# Shaping a minibinder against the Pam3 plug gp18 domain

The target is the cyanophage baseplate Pam3 plug gp18 domain-containing protein from Paenibacillus.

Target sequence: MYRLNINKAAVPYRFEVVIANVRYQWEIRYNDMFDFFTVDLSTGGEVLVVGEPLVYGSSLFQSMGDERFPRFTITPLDQSGIVETVTWGTLQETVFLEVEP

Starting binder: MSEKEVEEIVEKVKKALLEDRPDALKLKDKEIARRSVLKGVEVAAVQQGLLTRKQAQKALKKYSYEDLKEVKKEVQ

Computed backbone of the complex, before any changes:
């Protein structure tokens, strides 16, 4: 298990993540109208999802059997359990993207 | 709050989100697109205190991909 680090001050931006030897392209964005973040995910030049929201306690990329998505879970969590929302103020402060292969 | 009032909020939030990311519904996999947009509407409505999570989830349960693509009359 590890955390996926992001630079929320730089949104929107693109970066690559290698997870379980698969290279994914992420673009993270912030919607300041509603105070939440989204992710666009691609691999091998193919777009897999657009606008996937970061939701506390909810695994990202809920694909029903599509093998192109990461075969691990990525969940926004606060291990202290004090704050249960993903907002500008909580992401990378108390709430982190926890990766479980 | 009435079921009609909940639906009006959902439609306003949906419209705002899709104006921001119109490409969200253009994804090849329509079911993935549906799920992401529905979750976005739920999150947006709850974060703004417009709906409870239960209200949002119940109202959005009925939404198909086609319902999300449909531009319904705005409440102005």
């Amino acid at each position: 298990m590890y955390r996926l680090n992001i630079n929320k001050a730089a949104v929107p931006y693109r970066f690559e993540v290698v997870i379980a030897n698969v290279r994914y392209q992420w673009e993270i964005r912030y919607n300041d109208m509603f105070d939440f973040f989204t992710v666009d995910l691609s691999t091998g030049g193919e777009v897999l999802v657009v606008g996937e929201p970061l939701v506390y306690g909810s695994s990202l990329f809920q694909s029903m059997g599509d093998e192109r998505f990461p075969r691990f879970t990525i969940t926004p969590l606060d291990q202290s359990g004090i704050v249960e929302t993903v907002t500008w103020g909580t992401l990378q402060e108390t709430v982190f993207l926890e990766v479980e292969p | 709050m009435s079921e009609k009032e909940v639906e009006e909020i959902v439609e306003k939030v949906k419209k705002a989100l899709l104006e921001d990311r119109p490409d969200a519904l253009k994804l090849k996999d329509k079911e993935i697109a549906r799920r992401s947009v529905l979750k976005g509407v739920e999150v947006a409505a709850v974060q703004q205190g417009l709906l409870t999570r239960k209200q949002a989830q119940k109202a959005l349960k009925k939404y198909s991909y086609e319902d999300l693509k449909e531009v319904k009359k705005e409440v102005q």

Every structure and binding outcome here comes from computation, and none has been measured.

## The third helix and its neighbors

The first step is Gly40→Met, where the binder's glycine only grazes target Phe36 and Pro53. Does this swap compromise binding?

Prediction: No, it strengthens it. Methionine lies against target Phe36, Thr38, Gly51 and Pro53, probably filling space that glycine leaves empty. This design becomes the template, the base for each step until something beats it.

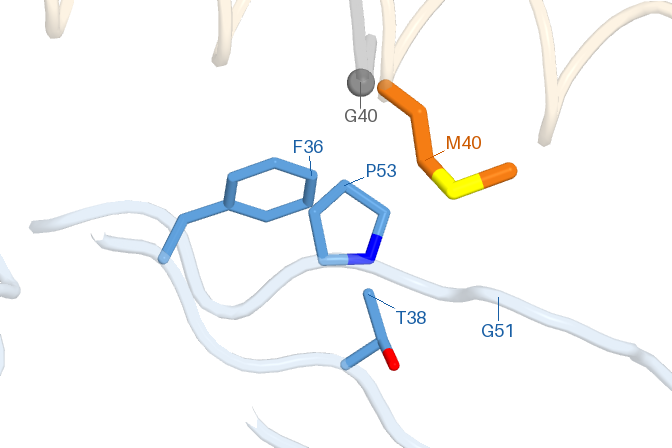
Gly40→Met, with the old residue gray, the new one orange, and target Phe36, Thr38, Gly51 and Pro53 blue. Here and below, any dashes link polar atoms that lie close in one sampled model; the text follows the consensus of the predictions, so the two can differ.

Binder Arg35 hydrogen-bonds to the target's Ser63 backbone, and binder Lys39 rests on target Pro53. What affinity change should we expect from Arg35→Lys/Lys39→Gly?

Prediction: None to speak of, so the template stays. Both contacts fade, suggesting that neither is essential.

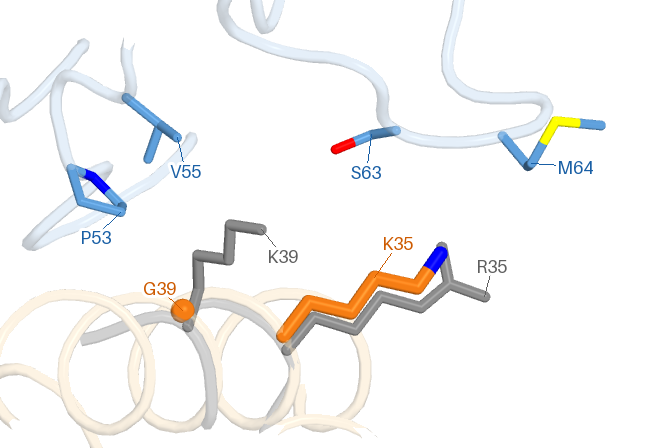
Arg35→Lys/Lys39→Gly beside target Pro53, Val55, Ser63 and Met64.

Arg35→His/Met40→Tyr replaces that same arginine and the well-seated methionine. How would this binder fare against the template?

Prediction: Likely far worse. Histidine finds no steady partner, and tyrosine loses target Gly51 and Pro53. Its rigid ring may fit poorly, though the two swaps are not separated.

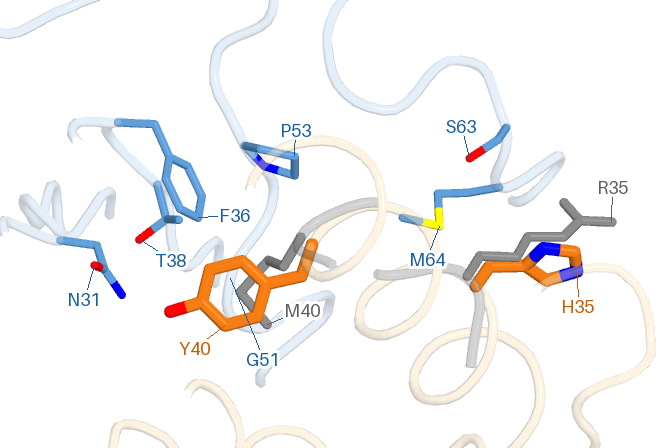
Arg35→His/Met40→Tyr with target Phe36, Thr38, Gly51, Pro53 and Ser63.

Binder Leu17 touches target Phe34 and Phe36, while binder Ile32 nestles among target Val49, Met64 and Phe69. Is Leu17→Tyr/Ile32→Asn a gain or a loss?

Prediction: Seemingly a large loss. Tyrosine leaves both phenylalanines. Asparagine keeps target Phe69 and hydrogen-bonds to target Asp66 and the Leu48 backbone, apparently too little to repay the lost hydrophobic packing.

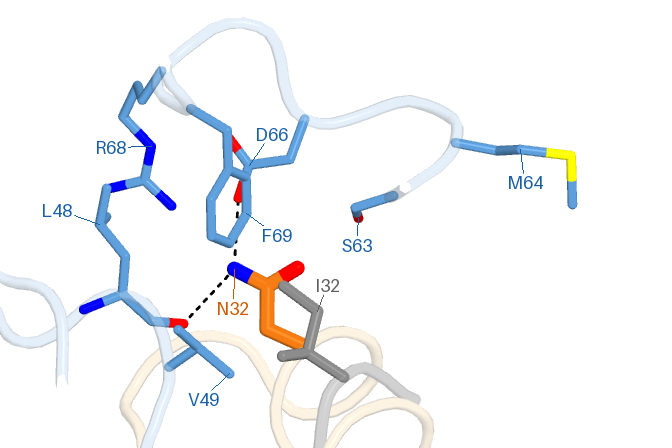
Ile32→Asn among target Leu48, Val49, Met64, Asp66 and Phe69.

Arg35→His/Gln48→Glu changes the residues bonded to the backbones of target Ser63 and Phe34, respectively. Is it beneficial, detrimental or neutral?

Prediction: Neutral. Each still touches its partner, without the hydrogen bond. Histidine's acceptability here points to tyrosine as the likelier culprit in the earlier pairing.

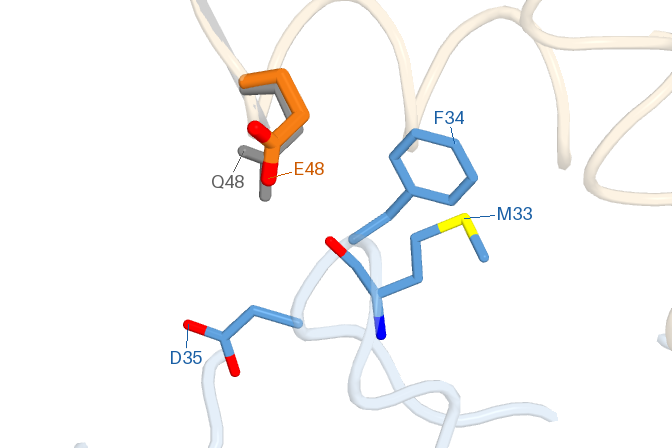
Gln48→Glu beside target Met33, Phe34 and Asp35.

## Around the target's hydrophobic patches

Binder Asp20 brushes target Asn31, and binder Ile32 sits in the target's Val49, Met64 and Phe69 patch. Does Asp20→Glu/Ile32→Leu compromise binding?

Prediction: Yes, binding weakens. Glutamate gains a hydrogen bond to target Asn31, but leucine retains only Phe69 of the patch. Shape may matter here as well as hydrophobicity.

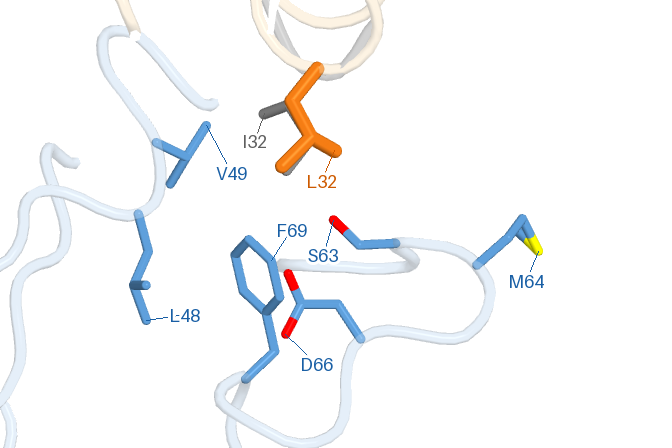
Ile32→Leu with target Val49, Met64 and Phe69.

Binder Ala24, in the second helix, skims target Val50, while binder Lys28, in the following loop, has no steady partner. What affinity change do you expect from Ala24→Met/Lys28→Asn?

Prediction: A decrease. Asparagine stays unengaged, and the new methionine covers target Val50 and Gly51. Binder Met40 loses target Pro53, so the added bulk may disturb the seating.

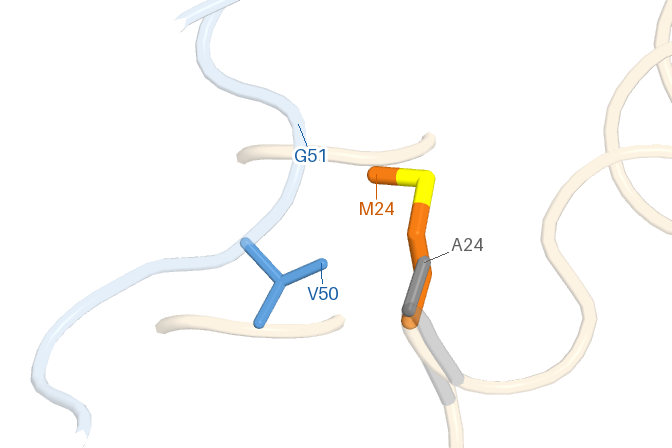
Ala24→Met against target Val50 and Gly51.

Ala16→Ser/Ile32→Phe alters a first-helix contact with target Phe34 and the isoleucine in the hydrophobic patch. How would it compare with the template?

Prediction: Likely worse. Serine keeps its contact, while phenylalanine reaches target Val49 and Phe69 but misses Met64. Either a hydroxyl on a greasy surface or an oversized ring could be responsible.

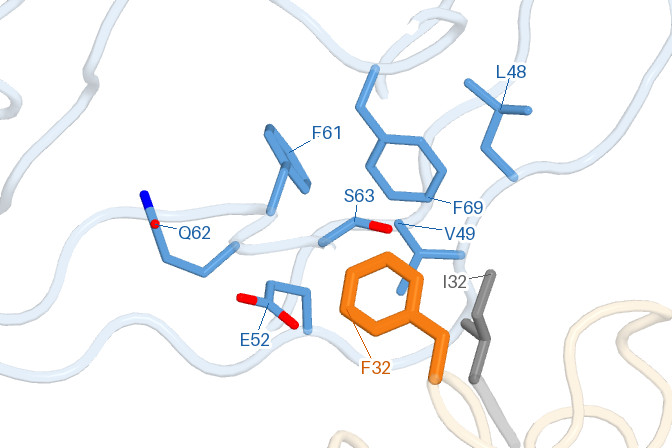
Ile32→Phe near target Leu48, Val49, Phe61 and Phe69.

Binder Ala24 lies at the edge of target Val50, and binder Gln48 holds target Phe34 by packing and a hydrogen bond. Would you call Ala24→Gly/Gln48→Pro a gain or a loss?

Prediction: Seemingly a heavy loss. Both new residues only graze those partners. Glycine loosens helices and proline disrupts their backbone hydrogen bonding, so the binder's own structure may suffer.

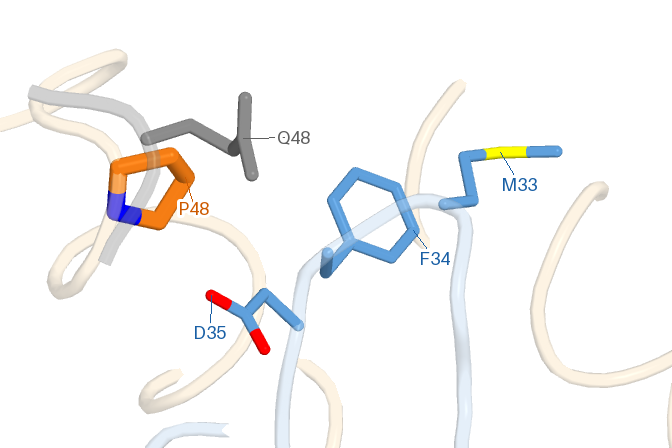
Gln48→Pro beside target Met33, Phe34 and Asp35.

Arg35→Thr/Met40→Ser shortens the side chains reaching target Ser63 and the target surface between Phe36 and Pro53. Which label fits: beneficial, detrimental or neutral?

Prediction: Detrimental. Threonine makes no lasting contact. Serine keeps target Phe36 and bonds to the target's Gly51 backbone, but gives up its Thr38 and Pro53. The losses at the two positions may add up.

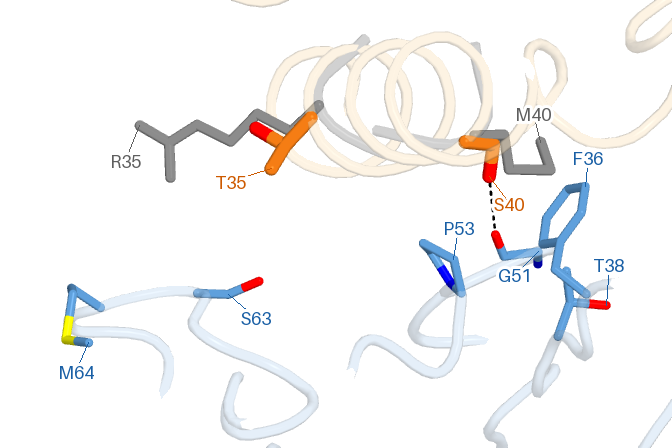
Arg35→Thr/Met40→Ser with target Phe36, Thr38, Gly51, Pro53 and Ser63.

The binder's loop residue Leu27 leans on target Val47 and Leu48, beside the patch holding binder Ile32. Does Leu27→Gln/Ile32→Ser hurt binding?

Prediction: Yes, it does. Glutamine shifts to target Val49 and Val50, bonding to the latter's backbone, while serine scarcely reaches target Met64. The vacated hydrophobic patch is a plausible cause.

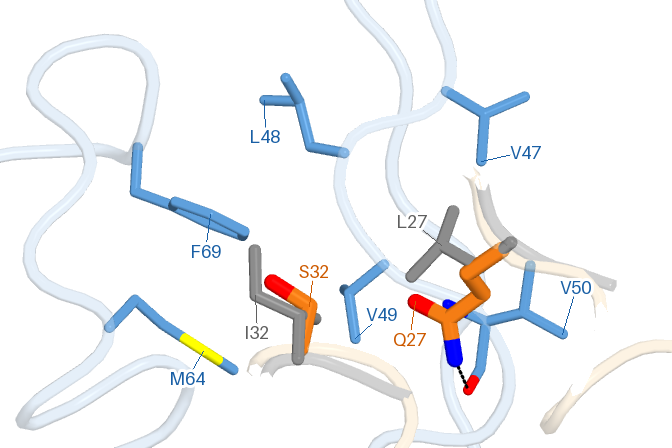
Leu27→Gln/Ile32→Ser near target Val47 through Val50, Met64 and Phe69.

Ile32→Met/Gln47→Lys changes that patch's occupant and a glutamine bonded to the backbones of target Asp35 and Val86. What is the expected change in affinity?

Prediction: Essentially none. Methionine meets target Val49, Met64 and Phe69, and lysine keeps both hydrogen bonds while resting on target Asp35. Each seems able to do its predecessor's job.

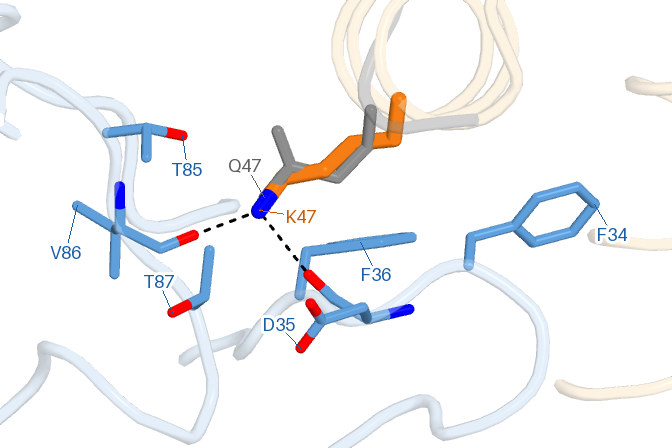
Gln47→Lys with target Asp35, Thr85 and Val86.

## The central helix and the surrounding surface

Binder Ser36 hovers by target Val49 through Glu52 and Met64, and binder Lys61 has no steady target contact. Were the binder to carry Ser36→Thr/Lys61→Ala, how would it fare?

Prediction: Likely better, and both swaps join the template. Threonine settles onto target Val49 and Gly51, while alanine remains out of contact. Threonine's extra methyl group may tighten the fit, but neither swap is tested alone.

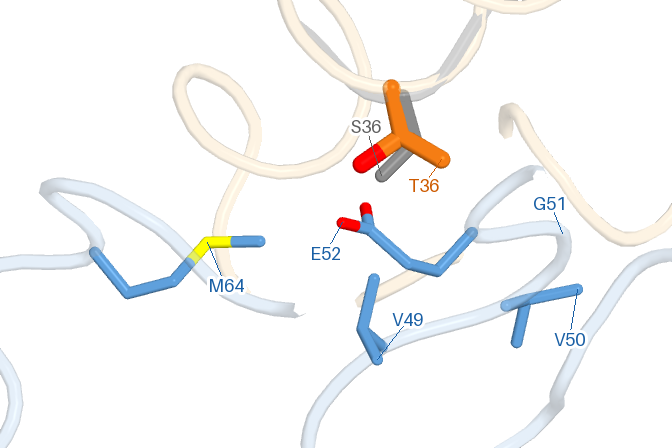
Ser36→Thr beside target Val49 through Glu52 and Met64.

Binder Glu19 and Lys72, in the first and fifth helices, make no lasting contact with the target. Is Glu19→Lys/Lys72→Leu a gain or a loss, in your view?

Prediction: Seemingly a gain, and the template takes both. Neither new residue engages the target, so the contacts offer no explanation.

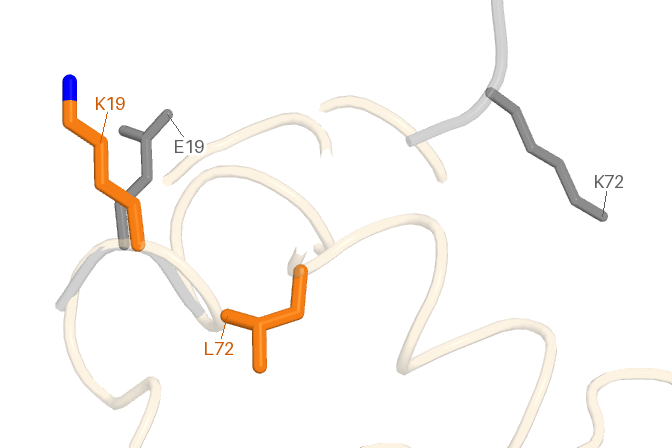
Glu19→Lys/Lys72→Leu, with no target residue near enough to draw.

Binder Thr36 now touches target Val49 and Gly51, and binder Met40 still spans target Phe36, Thr38, Gly51 and Pro53. Is Thr36→Ser/Met40→Phe beneficial, detrimental or neutral?

Prediction: Strongly detrimental. Serine makes only glancing contacts, and phenylalanine keeps just target Phe36. As with tyrosine, a ring seems ill suited here, although losing threonine may contribute.

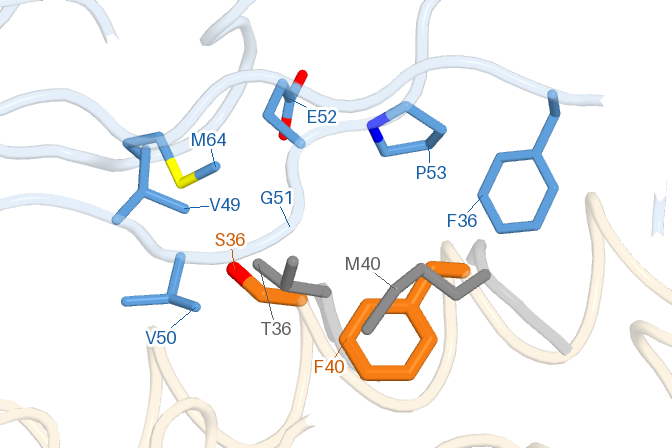
Thr36→Ser/Met40→Phe with target Phe36, Val49, Gly51 and Pro53.

## Across the target's strands

The binder's loop residue Arg21 forms a salt bridge with target Asp40 and lies against the like-charged target Arg29. Does Arg21→Gly compromise binding?

Prediction: Yes, binding suffers. Glycine holds nothing, and binder Leu27 and Ile32 lose some packing. The arginine's salt bridge and packing probably outweigh any repulsion, and glycine may also slacken the loop.

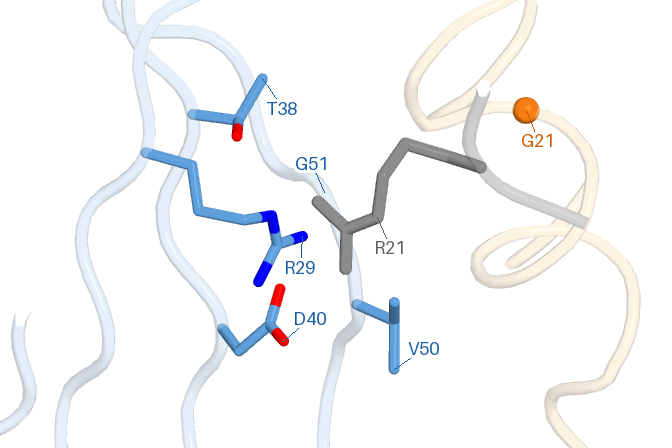
Arg21→Gly near target Arg29, Thr38 and Asp40.

Met40→Asn puts an amide where methionine covers target Phe36, Thr38, Gly51 and Pro53. What affinity change would you expect?

Prediction: None of note. Asparagine keeps target Phe36 and bonds to the target's Gly51 backbone, perhaps offsetting the lost packing. Serine makes similar contacts, so that earlier decline may reflect its smaller size or the accompanying Arg35→Thr.

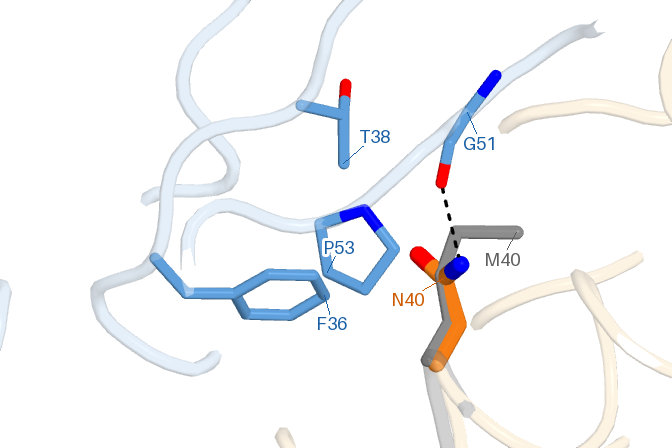
Met40→Asn with target Phe36, Thr38, Gly51 and Pro53.

Binder Leu17 rests on target Phe34 and Phe36. How would Leu17→Gln fare relative to the template?

Prediction: Likely on par. Glutamine keeps both contacts and adds a hydrogen bond to target Asn31, suggesting that polarity is acceptable when the packing survives.

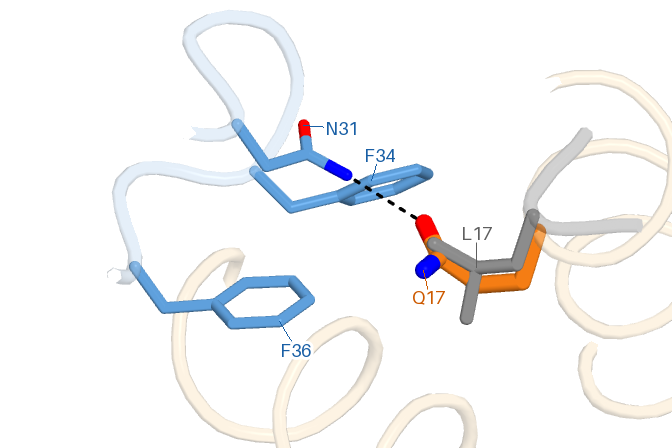
Leu17→Gln beside target Asn31, Phe34 and Phe36.

## The whole interface

The best design carries Glu19→Lys/Ser36→Thr/Gly40→Met/Lys61→Ala/Lys72→Leu. It is predicted to bind far better than the starting binder, with a confidently modelled interface.

Final binder: MSEKEVEEIVEKVKKALLKDRPDALKLKDKEIARRTVLKMVEVAAVQQGLLTRKQAQKALAKYSYEDLKEVLKEVQ

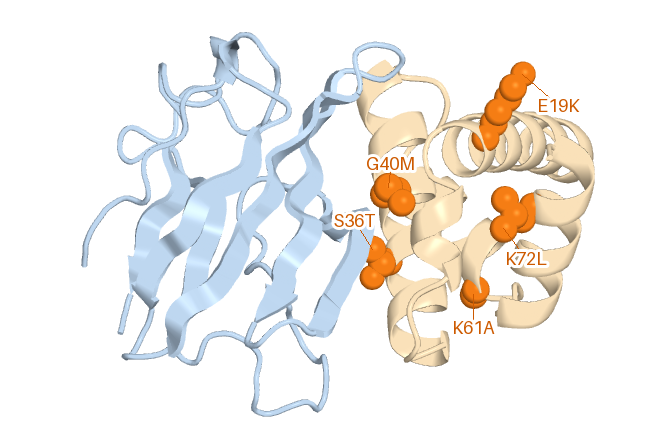
The final complex, with the target pale blue, the binder pale orange and the changed side chains as orange spheres.

The predictions favor a binder whose third helix fits closely along the target's strands. At binder position 40 they prefer flexible methionine over target Phe36 and Pro53, and tolerate asparagine. Binder position 32 suits isoleucine or methionine, which reach target Val49, Met64 and Phe69 together, and position 36 appears to suit threonine.

Around this core, they favor keeping binder Arg21 paired with target Asp40, leucine at binder position 27, and leucine or glutamine at 17. Binder Val13, Ala16, Ala44 and Gln48 surround target Phe34, while glutamine or lysine at binder position 47 donates hydrogen bonds to the target's backbone. Binder positions 35 and 39 look more forgiving.

Largely on the evidence of paired swaps, the predictions discourage aromatic rings at binder positions 17, 32 and 40, leucine or small polar residues at 32, extra bulk at 24, and helix breakers at 24 and 48.